# Covering an exposed sheet: a minibinder for a methyltransferase

An exposed β-sheet poses an awkward chemical problem. At this site on the target, a methyltransferase, oily side chains lie across neighbouring strands and loops, with polar and charged groups among them. A binder has to shield the oily surface from water while leaving the polar groups either solvated or paired with suitable partners.

Target sequence: MIHFEHIRCPLHRYTFTVGPIRRWVEKECEGKVLNLFCGPTRLALNEIRNDLNPDMPADHHLDALEFLRTWNGERFNTILLDPPYAYRKSMTMYQGMICSPFRQLKDAIPACLYPGGLVITFGYHSVVMGRNRQFEPEKIALFSHGGAIHDTIATVERYVPTQLSLPLT

The starting binder is a helical protein of 80 residues: NEDDEDEDEDEEAEMVDKLMKRLKEKVSDGKGLKALKRARKRVLSLKRAFPELDEKQLRKIIKSLGKEEGFSDSQLAFLN

Backbone model:
Amino acid sequence: MIHFEHIRCPLHRYTFTVGPIRRWVEKECEGKVLNLFCGPTRLALNEIRNDLNPDMPADHHLDALEFLRTWNGERFNTILLDPPYAYRKSMTMYQGMICSPFRQLKDAIPACLYPGGLVITFGYHSVVMGRNRQFEPEKIALFSHGGAIHDTIATVERYVPTQLSLPLT
Amino acid sequence: NEDDEDEDEDEEAEMVDKLMKRLKEKVSDGKGLKALKRARKRVLSLKRAFPELDEKQLRKIIKSLGKEEGFSDSQLAFLN
Repeated sequence: MIHFEHIRCPLHRYTFTVGPIRRWVEKECEGKVLNLFCGPTRLALNEIRNDLNPDMPADHHLDALEFLRTWNGERFNTILLDPPYAYRKSMTMYQGMICSPFRQLKDAIPACLYPGGLVITFGYHSVVMGRNRQFEPEKIALFSHGGAIHDTIATVERYVPTQLSLPLT
Repeated sequence: NEDDEDEDEDEEAEMVDKLMKRLKEKVSDGKGLKALKRARKRVLSLKRAFPELDEKQLRKIIKSLGKEEGFSDSQLAFLN
């Protein structure tokens, strides 16, 4: 059963600058957190921060997919996936033969996540890891900004690979 | 993007429209029709993304979004 919340809040260019969204995500995160598109707002949690923009207060300034592919540290308990709209649609000139950068990013996440870990995705279209990647949805938060402004939809998904889903003996 | 993105007639749209029928019957002007269309689009987007949302959850979502779009508590009371 998926838990649903509806929270009214203002819209901002940077997702976590919005207090209600920031407090919600700080509540939902578990353990060590990777914030792949962190922006300017530091979360009050154990957070590794990445943002390609060198002006952002981040620990790393790599392309998000490159970050995942080169990470050789401990896996994370939560990965935040809040890509800018342009990144999501940057399918650009590789049309016929390759996946979008965003699809490749989602495919690379499980290798950096502990089994039983979380991915929390943000967007105004529900953008999920999916059951095909062995994720199960647990929560939806709809952040409504009013008027003709598209909602921010946040989805909490649990990584439950086949090994994790079996009883330990 | 176009109005045809409502994707017309699927089971999700049919269920949402069924739940919102009484609200549609209460709408008498252009502002109300626009508010209904916005609320419907937002609810349907959620139901399509999360087919597991059941009727009880959808009623709560419709009530919340309807109130935000300016419908009164009395107009939304049928969703209780």

The binder meets the target through helix 3, helix 4 and the loop between them. Each mutant is made from, and compared with, the baseline, meaning the best design so far. All structures and binding outcomes here are computed, not measured in the lab.

## 1. Phe50Met

Our calculations indicate that Phe50Met strongly favors complex formation. In the binder's loop, Phe50 rests against the target's Ile2, Ser126, Val128, Ile140 and Thr155. Methionine keeps Ile2, Ile140 and Thr155 and trades the others for Pro137. Nearby, binder Ala49 gains contact with target Ile153, and binder Glu52 with target Pro137. A flexible hydrophobic chain probably follows this surface better than a rigid ring. This mutant becomes the baseline.

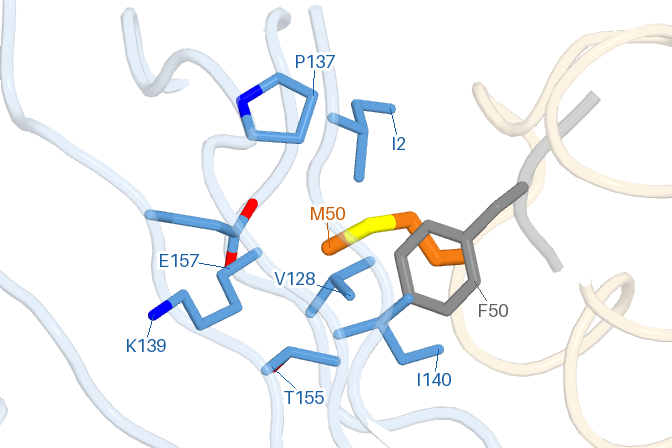
Phe50Met, with the old side chain in gray, the new one in orange, and target residues including Ile2, Pro137, Ile140 and Thr155 in blue. Here and below, any dashes link polar atoms that lie close in one sampled model; the text goes by what most predictions agree on, which may be fewer bonds.

## 2. Ser45Ala

If Ser45Ala is introduced, binding is predicted to improve. On helix 3, serine only grazes target Ile153, while alanine grazes both Ile153 and Tyr124. Binder Arg42, Leu46 and Met50 gain packing against target Leu142, Phe4 and Val128, respectively, although helix 4 loses hydrogen bonds to the target. Alanine favors helices and has no hydroxyl to desolvate, which may help helix 3 settle. The change is carried forward.

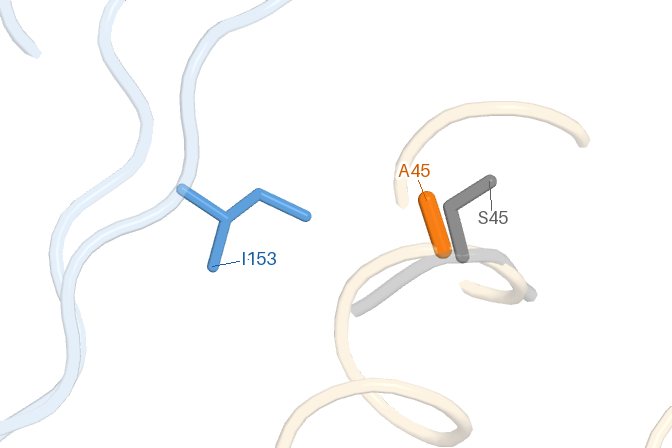
Ser45Ala beside target Ile153.

## 3. Glu2Trp

Here's what Glu2Trp does to this binder: it leaves predicted affinity about the same. Neither residue makes a lasting target contact from the binder's N-terminal loop, so the large ring has no evident surface to cover. The baseline stands.

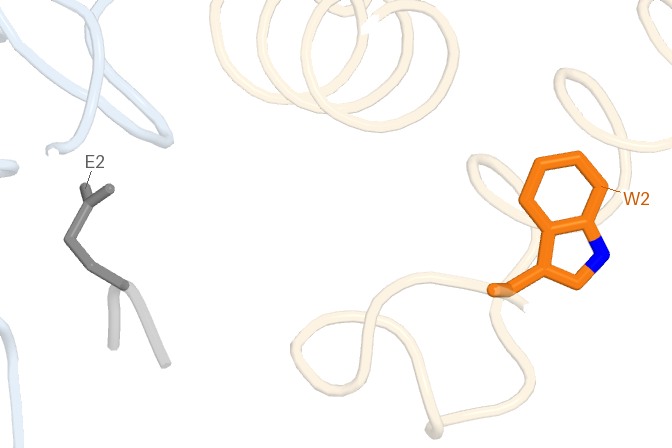
Glu2Trp, with the old binder laid onto the new pose and no target residue near enough to draw.

## 4. Asn1Lys/Glu5Leu

Given Asn1Lys/Glu5Leu, the binder is expected to bind much as before. Position 1, at the chain's tip, and position 5, in helix 1, have no stable target contact before or after. Making this end less negative appears to matter little, and neither change is kept.

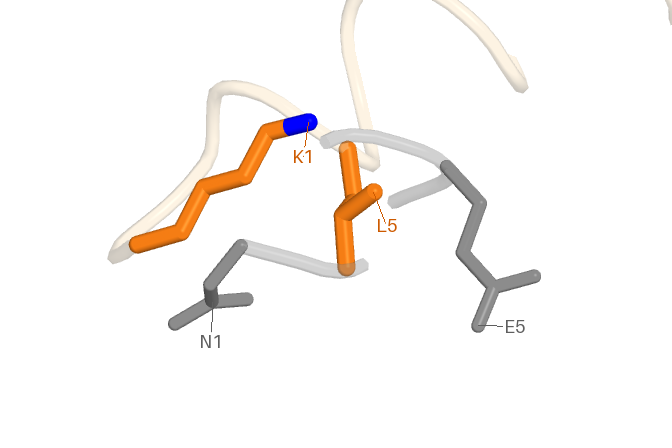
Asn1Lys/Glu5Leu, with the old binder superimposed on the new pose and the target too distant to draw.

## 5. Leu65Glu

The Leu65Glu change seems to do little to predicted binding. Leucine on helix 4 lies against target Phe4, His6 and Leu142. Glutamate retains only His6, but also forms a hydrogen bond with it. That polar interaction may offset the lost hydrophobic packing. Leucine stays in the baseline.

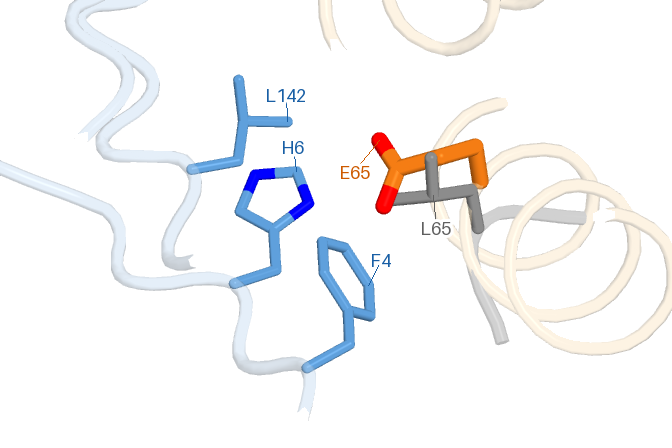
Leu65Glu with target Phe4, His6 and Leu142.

## 6. Leu53Trp

Our calculations indicate that Leu53Trp strongly disfavors complex formation. Both side chains reach from the binder's loop to target Ile2 and Ile140. Neighbouring binder Glu52 loses contact with target Pro137, but also escapes the like charge of target Glu157. These contacts hardly explain so large a loss, though the bulky indole may distort the loop's fit. The change is dropped.

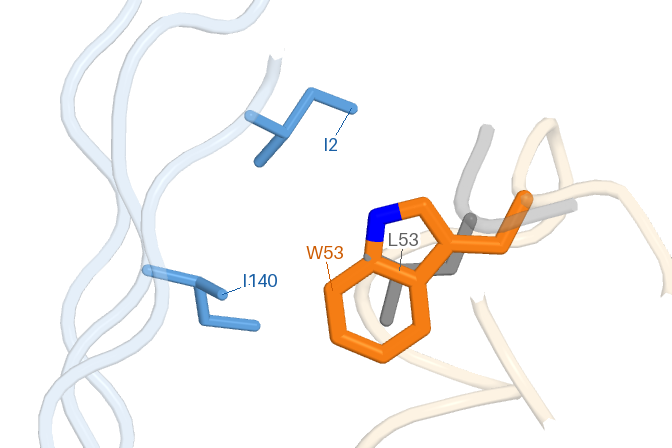
Leu53Trp with target Ile2 and Ile140.

## 7. Leu46Val/Gln57Val

If Leu46Val/Gln57Val is introduced, modelled binding stays about the same. The shorter Val46 keeps target Ile140, Leu142 and Ile153 but loses Phe4. Where Gln57 packs against target Ile2, Val57 only brushes Ile2 and Phe4. Binder Arg42 and Leu65 also lose some packing, while Glu68 gains a hydrogen bond to target Ser144, perhaps in compensation. Neither change is retained.

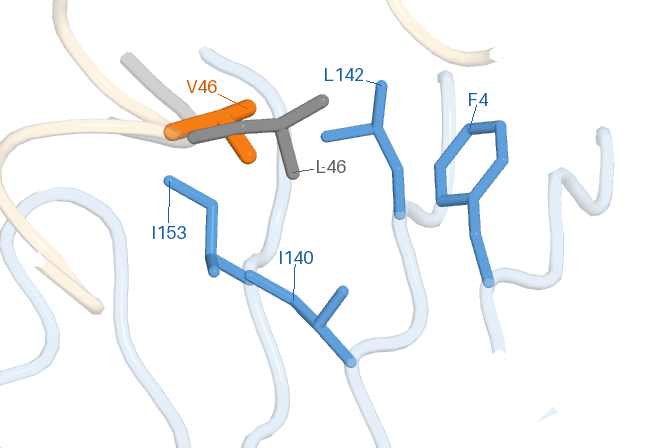
Leu46Val among target Phe4, Ile140, Leu142 and Ile153.

## 8. Glu2Asp/Gln57Leu

Here's what Glu2Asp/Gln57Leu does: it keeps computed affinity roughly level. Binder position 2 still has no steady partner, while Leu57 adds target Phe4 to glutamine's Ile2 contact. Binder Ser64 and Glu68 gain hydrogen bonds, but Leu46 and Leu65 lose target Phe4, and Arg42 loses target Leu142. Contact seems to be merely redistributed, and the baseline holds.

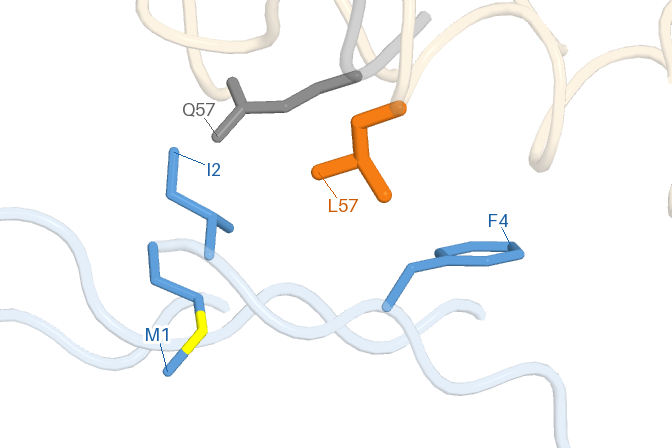
Gln57Leu near target Met1, Ile2 and Phe4.

## 9. Gln57Val/Leu65Ile

Given Gln57Val/Leu65Ile, the binder is predicted to bind better. Val57 preserves the contact with target Ile2. Ile65 keeps target Leu142 but gives up Phe4 and His6, and binder Ser64 and Glu68 now both form hydrogen bonds to that histidine. The new shapes may seat helix 4 so that its polar groups pair up more readily. Neither change is tested alone, so they share the credit, and both enter the baseline.

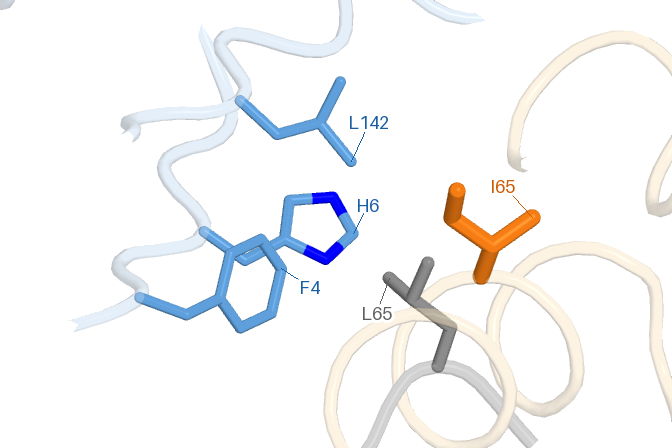
Leu65Ile with target Phe4, His6 and Leu142.

## 10. Leu46Ala

The Leu46Ala change seems to make little difference to modelled binding. Leucine touches target Phe4, Ile140, Leu142 and Ile153, whereas alanine only skims the last three. The contacts do not explain this tolerance, a reminder that a well-packed residue is not necessarily essential. The baseline keeps leucine.

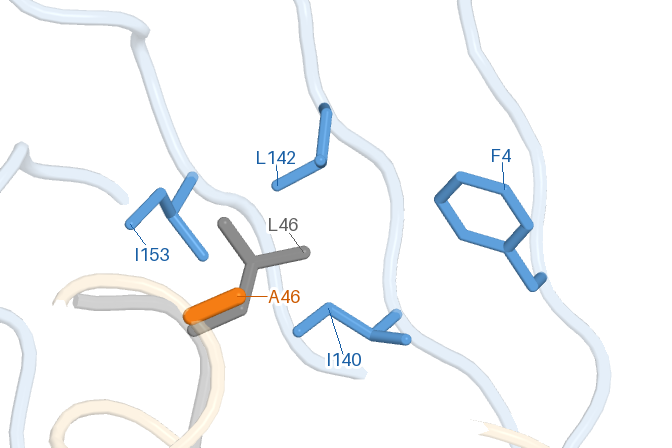
Leu46Ala facing target Phe4, Ile140, Leu142 and Ile153.

## 11. Arg42Phe/Glu68Lys

Our calculations indicate that Arg42Phe/Glu68Lys heavily disfavors complex formation. In the baseline, Arg42 forms a salt bridge with target Asp151, while Glu68 pairs with target Arg8 and hydrogen-bonds to His6 and Ser144. All these polar links disappear. Phe42 instead leans on target Leu142 and Ile153, and Lys68, still touching His6, takes over Asp151.

The pose shifts, and binder Leu46 loses most of its packing, although Glu52 gains a salt bridge to target Arg131. The original charge pairs plausibly hold the helices in register, but the two changes' effects cannot be separated. Both are discarded.

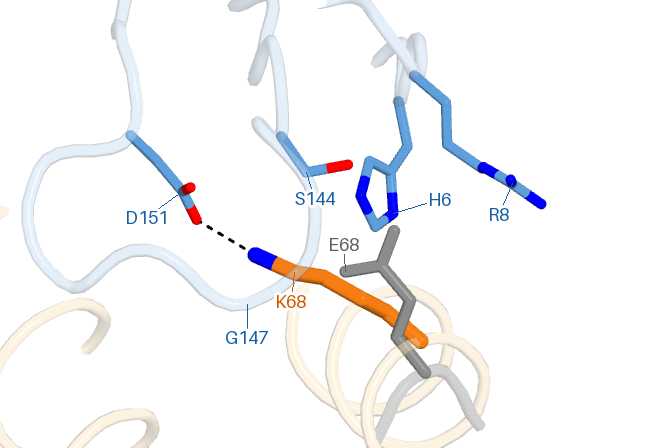
Glu68Lys with target His6, Arg8, Ser144, Gly147 and Asp151.

## 12. Leu53Tyr

If Leu53Tyr is introduced, binding is expected to weaken. Tyrosine gives up leucine's hold on target Ile2 and Ile140 and finds no stable replacement. The binder shifts, with its Glu52 leaving target Pro137 and pairing with Arg131. Together with the tryptophan mutant, this suggests that large aromatic rings fit poorly here. Leucine remains.

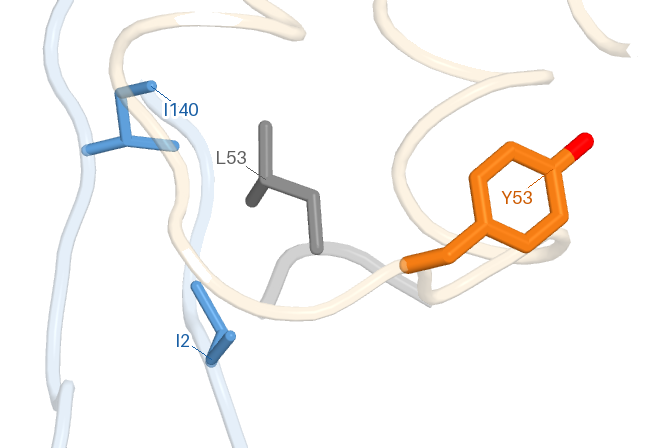
Leu53Tyr with target Ile2 and Ile140.

## 13. Arg48Lys

Here's what Arg48Lys does: it leaves predicted affinity essentially unchanged. Either side chain on helix 3 makes only glancing contact with target Ser126. The swap preserves positive charge at a peripheral position, which probably explains the tolerance. It is not carried forward.

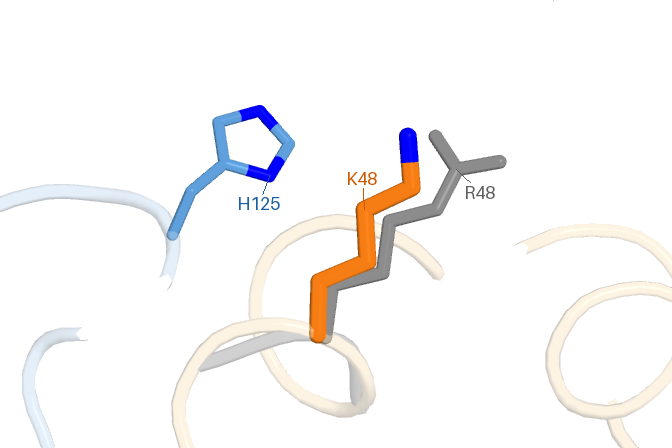
Arg48Lys near target His125.

## 14. Ala49Asn/Ser64Val

Given Ala49Asn/Ser64Val, the binder is predicted to bind about as well as before. Asn49 keeps alanine's contact with target Ile153 and adds a hydrogen bond to the backbone of Tyr124. Val64 still sits against target Phe4 and His6, but cannot make serine's hydrogen bond to the histidine. With small packing adjustments elsewhere, gain and loss may cancel, or both may be minor. The baseline is unchanged.

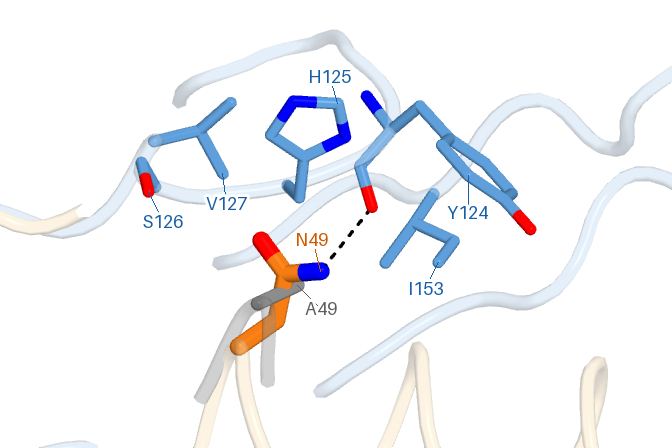
Ala49Asn beside target Tyr124, His125, Ser126, Val127 and Ile153.

## 15. Ile65Val

The Ile65Val change seems neutral for computed binding. Isoleucine rests on target Leu142, while valine, one carbon smaller, only just reaches Leu142 and His6. As the glutamate mutant also suggests, close packing on Leu142 from this position appears dispensable. Isoleucine stays.

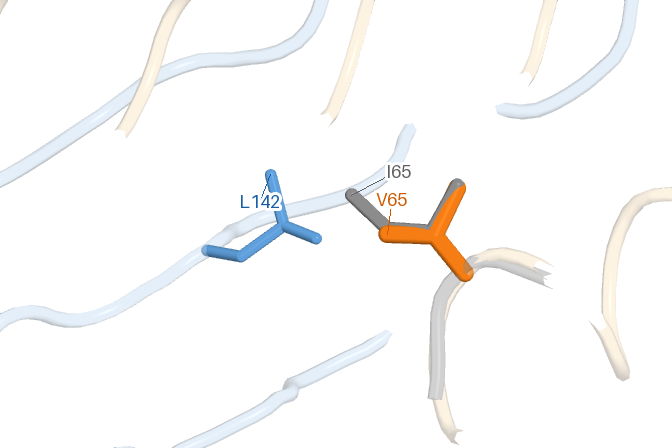
Ile65Val beside target Leu142.

## 16. Ile65Trp

Our calculations indicate that Ile65Trp strongly disfavors complex formation. Despite its size, tryptophan loses target Leu142 and merely grazes His6. Binder Leu46 loses target Phe4, and binder Ser64 loses its packing on Phe4 and His6, though Arg42 adds contact with target Asp151. The ring probably cannot fit and disturbs its neighbours. The change is rejected.

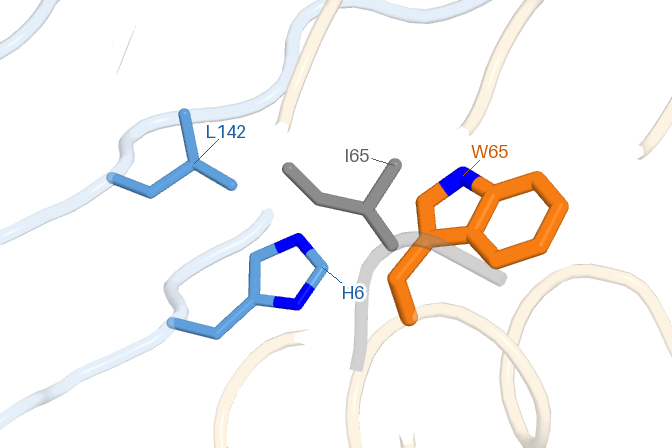
Ile65Trp with target His6 and Leu142.

## 17. Val57Asp

If Val57Asp is introduced, predicted binding stays about the same. Valine's packing against target Ile2 dwindles to a light touch, and binder Glu68 loses packing against target Arg8. Tolerance of a charge suggests that position 57 remains partly exposed to water. Valine is retained.

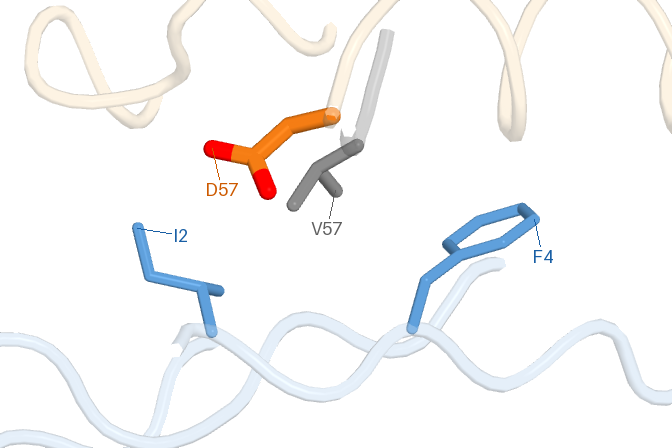
Val57Asp near target Ile2 and Phe4.

## 18. Lys56Arg

Here's what Lys56Arg does: it keeps modelled affinity about where it is. Lysine on helix 4 scarcely reaches target Met1, whereas arginine lies against it. Chain ends are often mobile, so the extra contact may be worth little. The baseline stands.

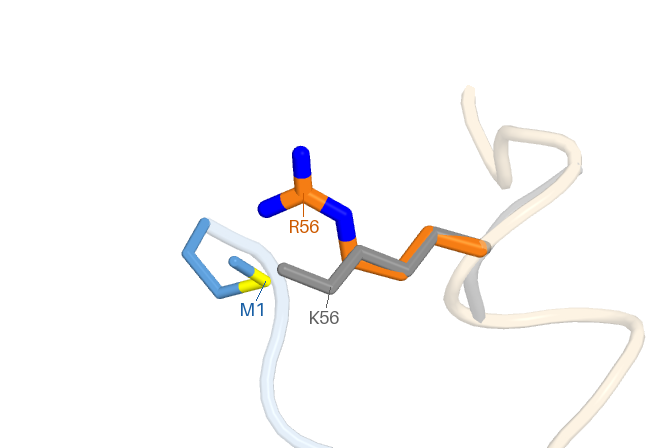
Lys56Arg beside target Met1.

## What this target wants from a binder

The best design is mutant 9, which carries Ser45Ala/Phe50Met/Gln57Val/Leu65Ile. It is predicted to bind far better than the starting binder, and its interface is modelled with confidence.

Its sequence: NEDDEDEDEDEEAEMVDKLMKRLKEKVSDGKGLKALKRARKRVLALKRAMPELDEKVLRKIIKSIGKEEGFSDSQLAFLN

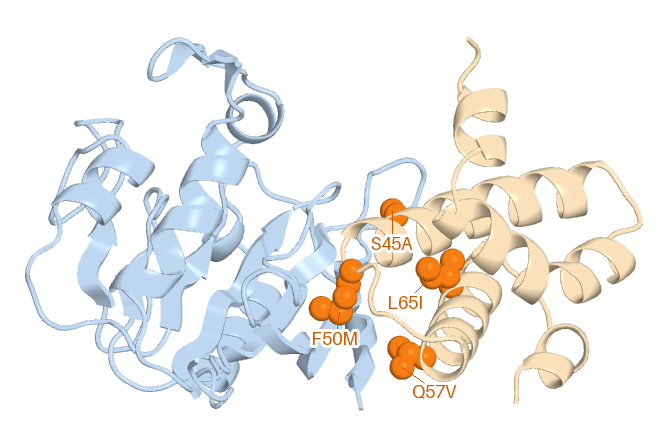
The whole final complex, with the target in pale blue, the binder in pale orange, and side chains that differ from the start as orange spheres.

The predictions favor non-aromatic hydrophobic side chains in the binder's loop. Met50 spreads over target Ile2, Val128, Pro137, Ile140 and Thr155, and Leu53 joins it on Ile2 and Ile140. On helix 3, alanine is preferred to serine at position 45. On helix 4, Val57 and Ile65 are favored as a pair, although each position accepts other small or medium side chains, even acidic ones. Binder Leu46, Ala49 and Ile61 complete the hydrophobic face, but Leu46 can shrink at little predicted cost, and Ile61 is untested.

Around that face, the favored design matches the target's polar groups. Binder Arg42 meets target Asp151, and binder Glu68 meets target Arg8, His6 and Ser144. The hydrogen bond from binder Ser64 to His6 appears more negotiable.

The predictions argue against large aromatic rings at binder positions 50, 53 and 65, and against removing the charge at 42 while reversing that at 68. They offer little reward for the changes tried at the binder's N-terminus or at peripheral positions 48 and 56. Overall, they favor moderately sized hydrophobic side chains that follow the sheet's surface, flanked by complementary charges.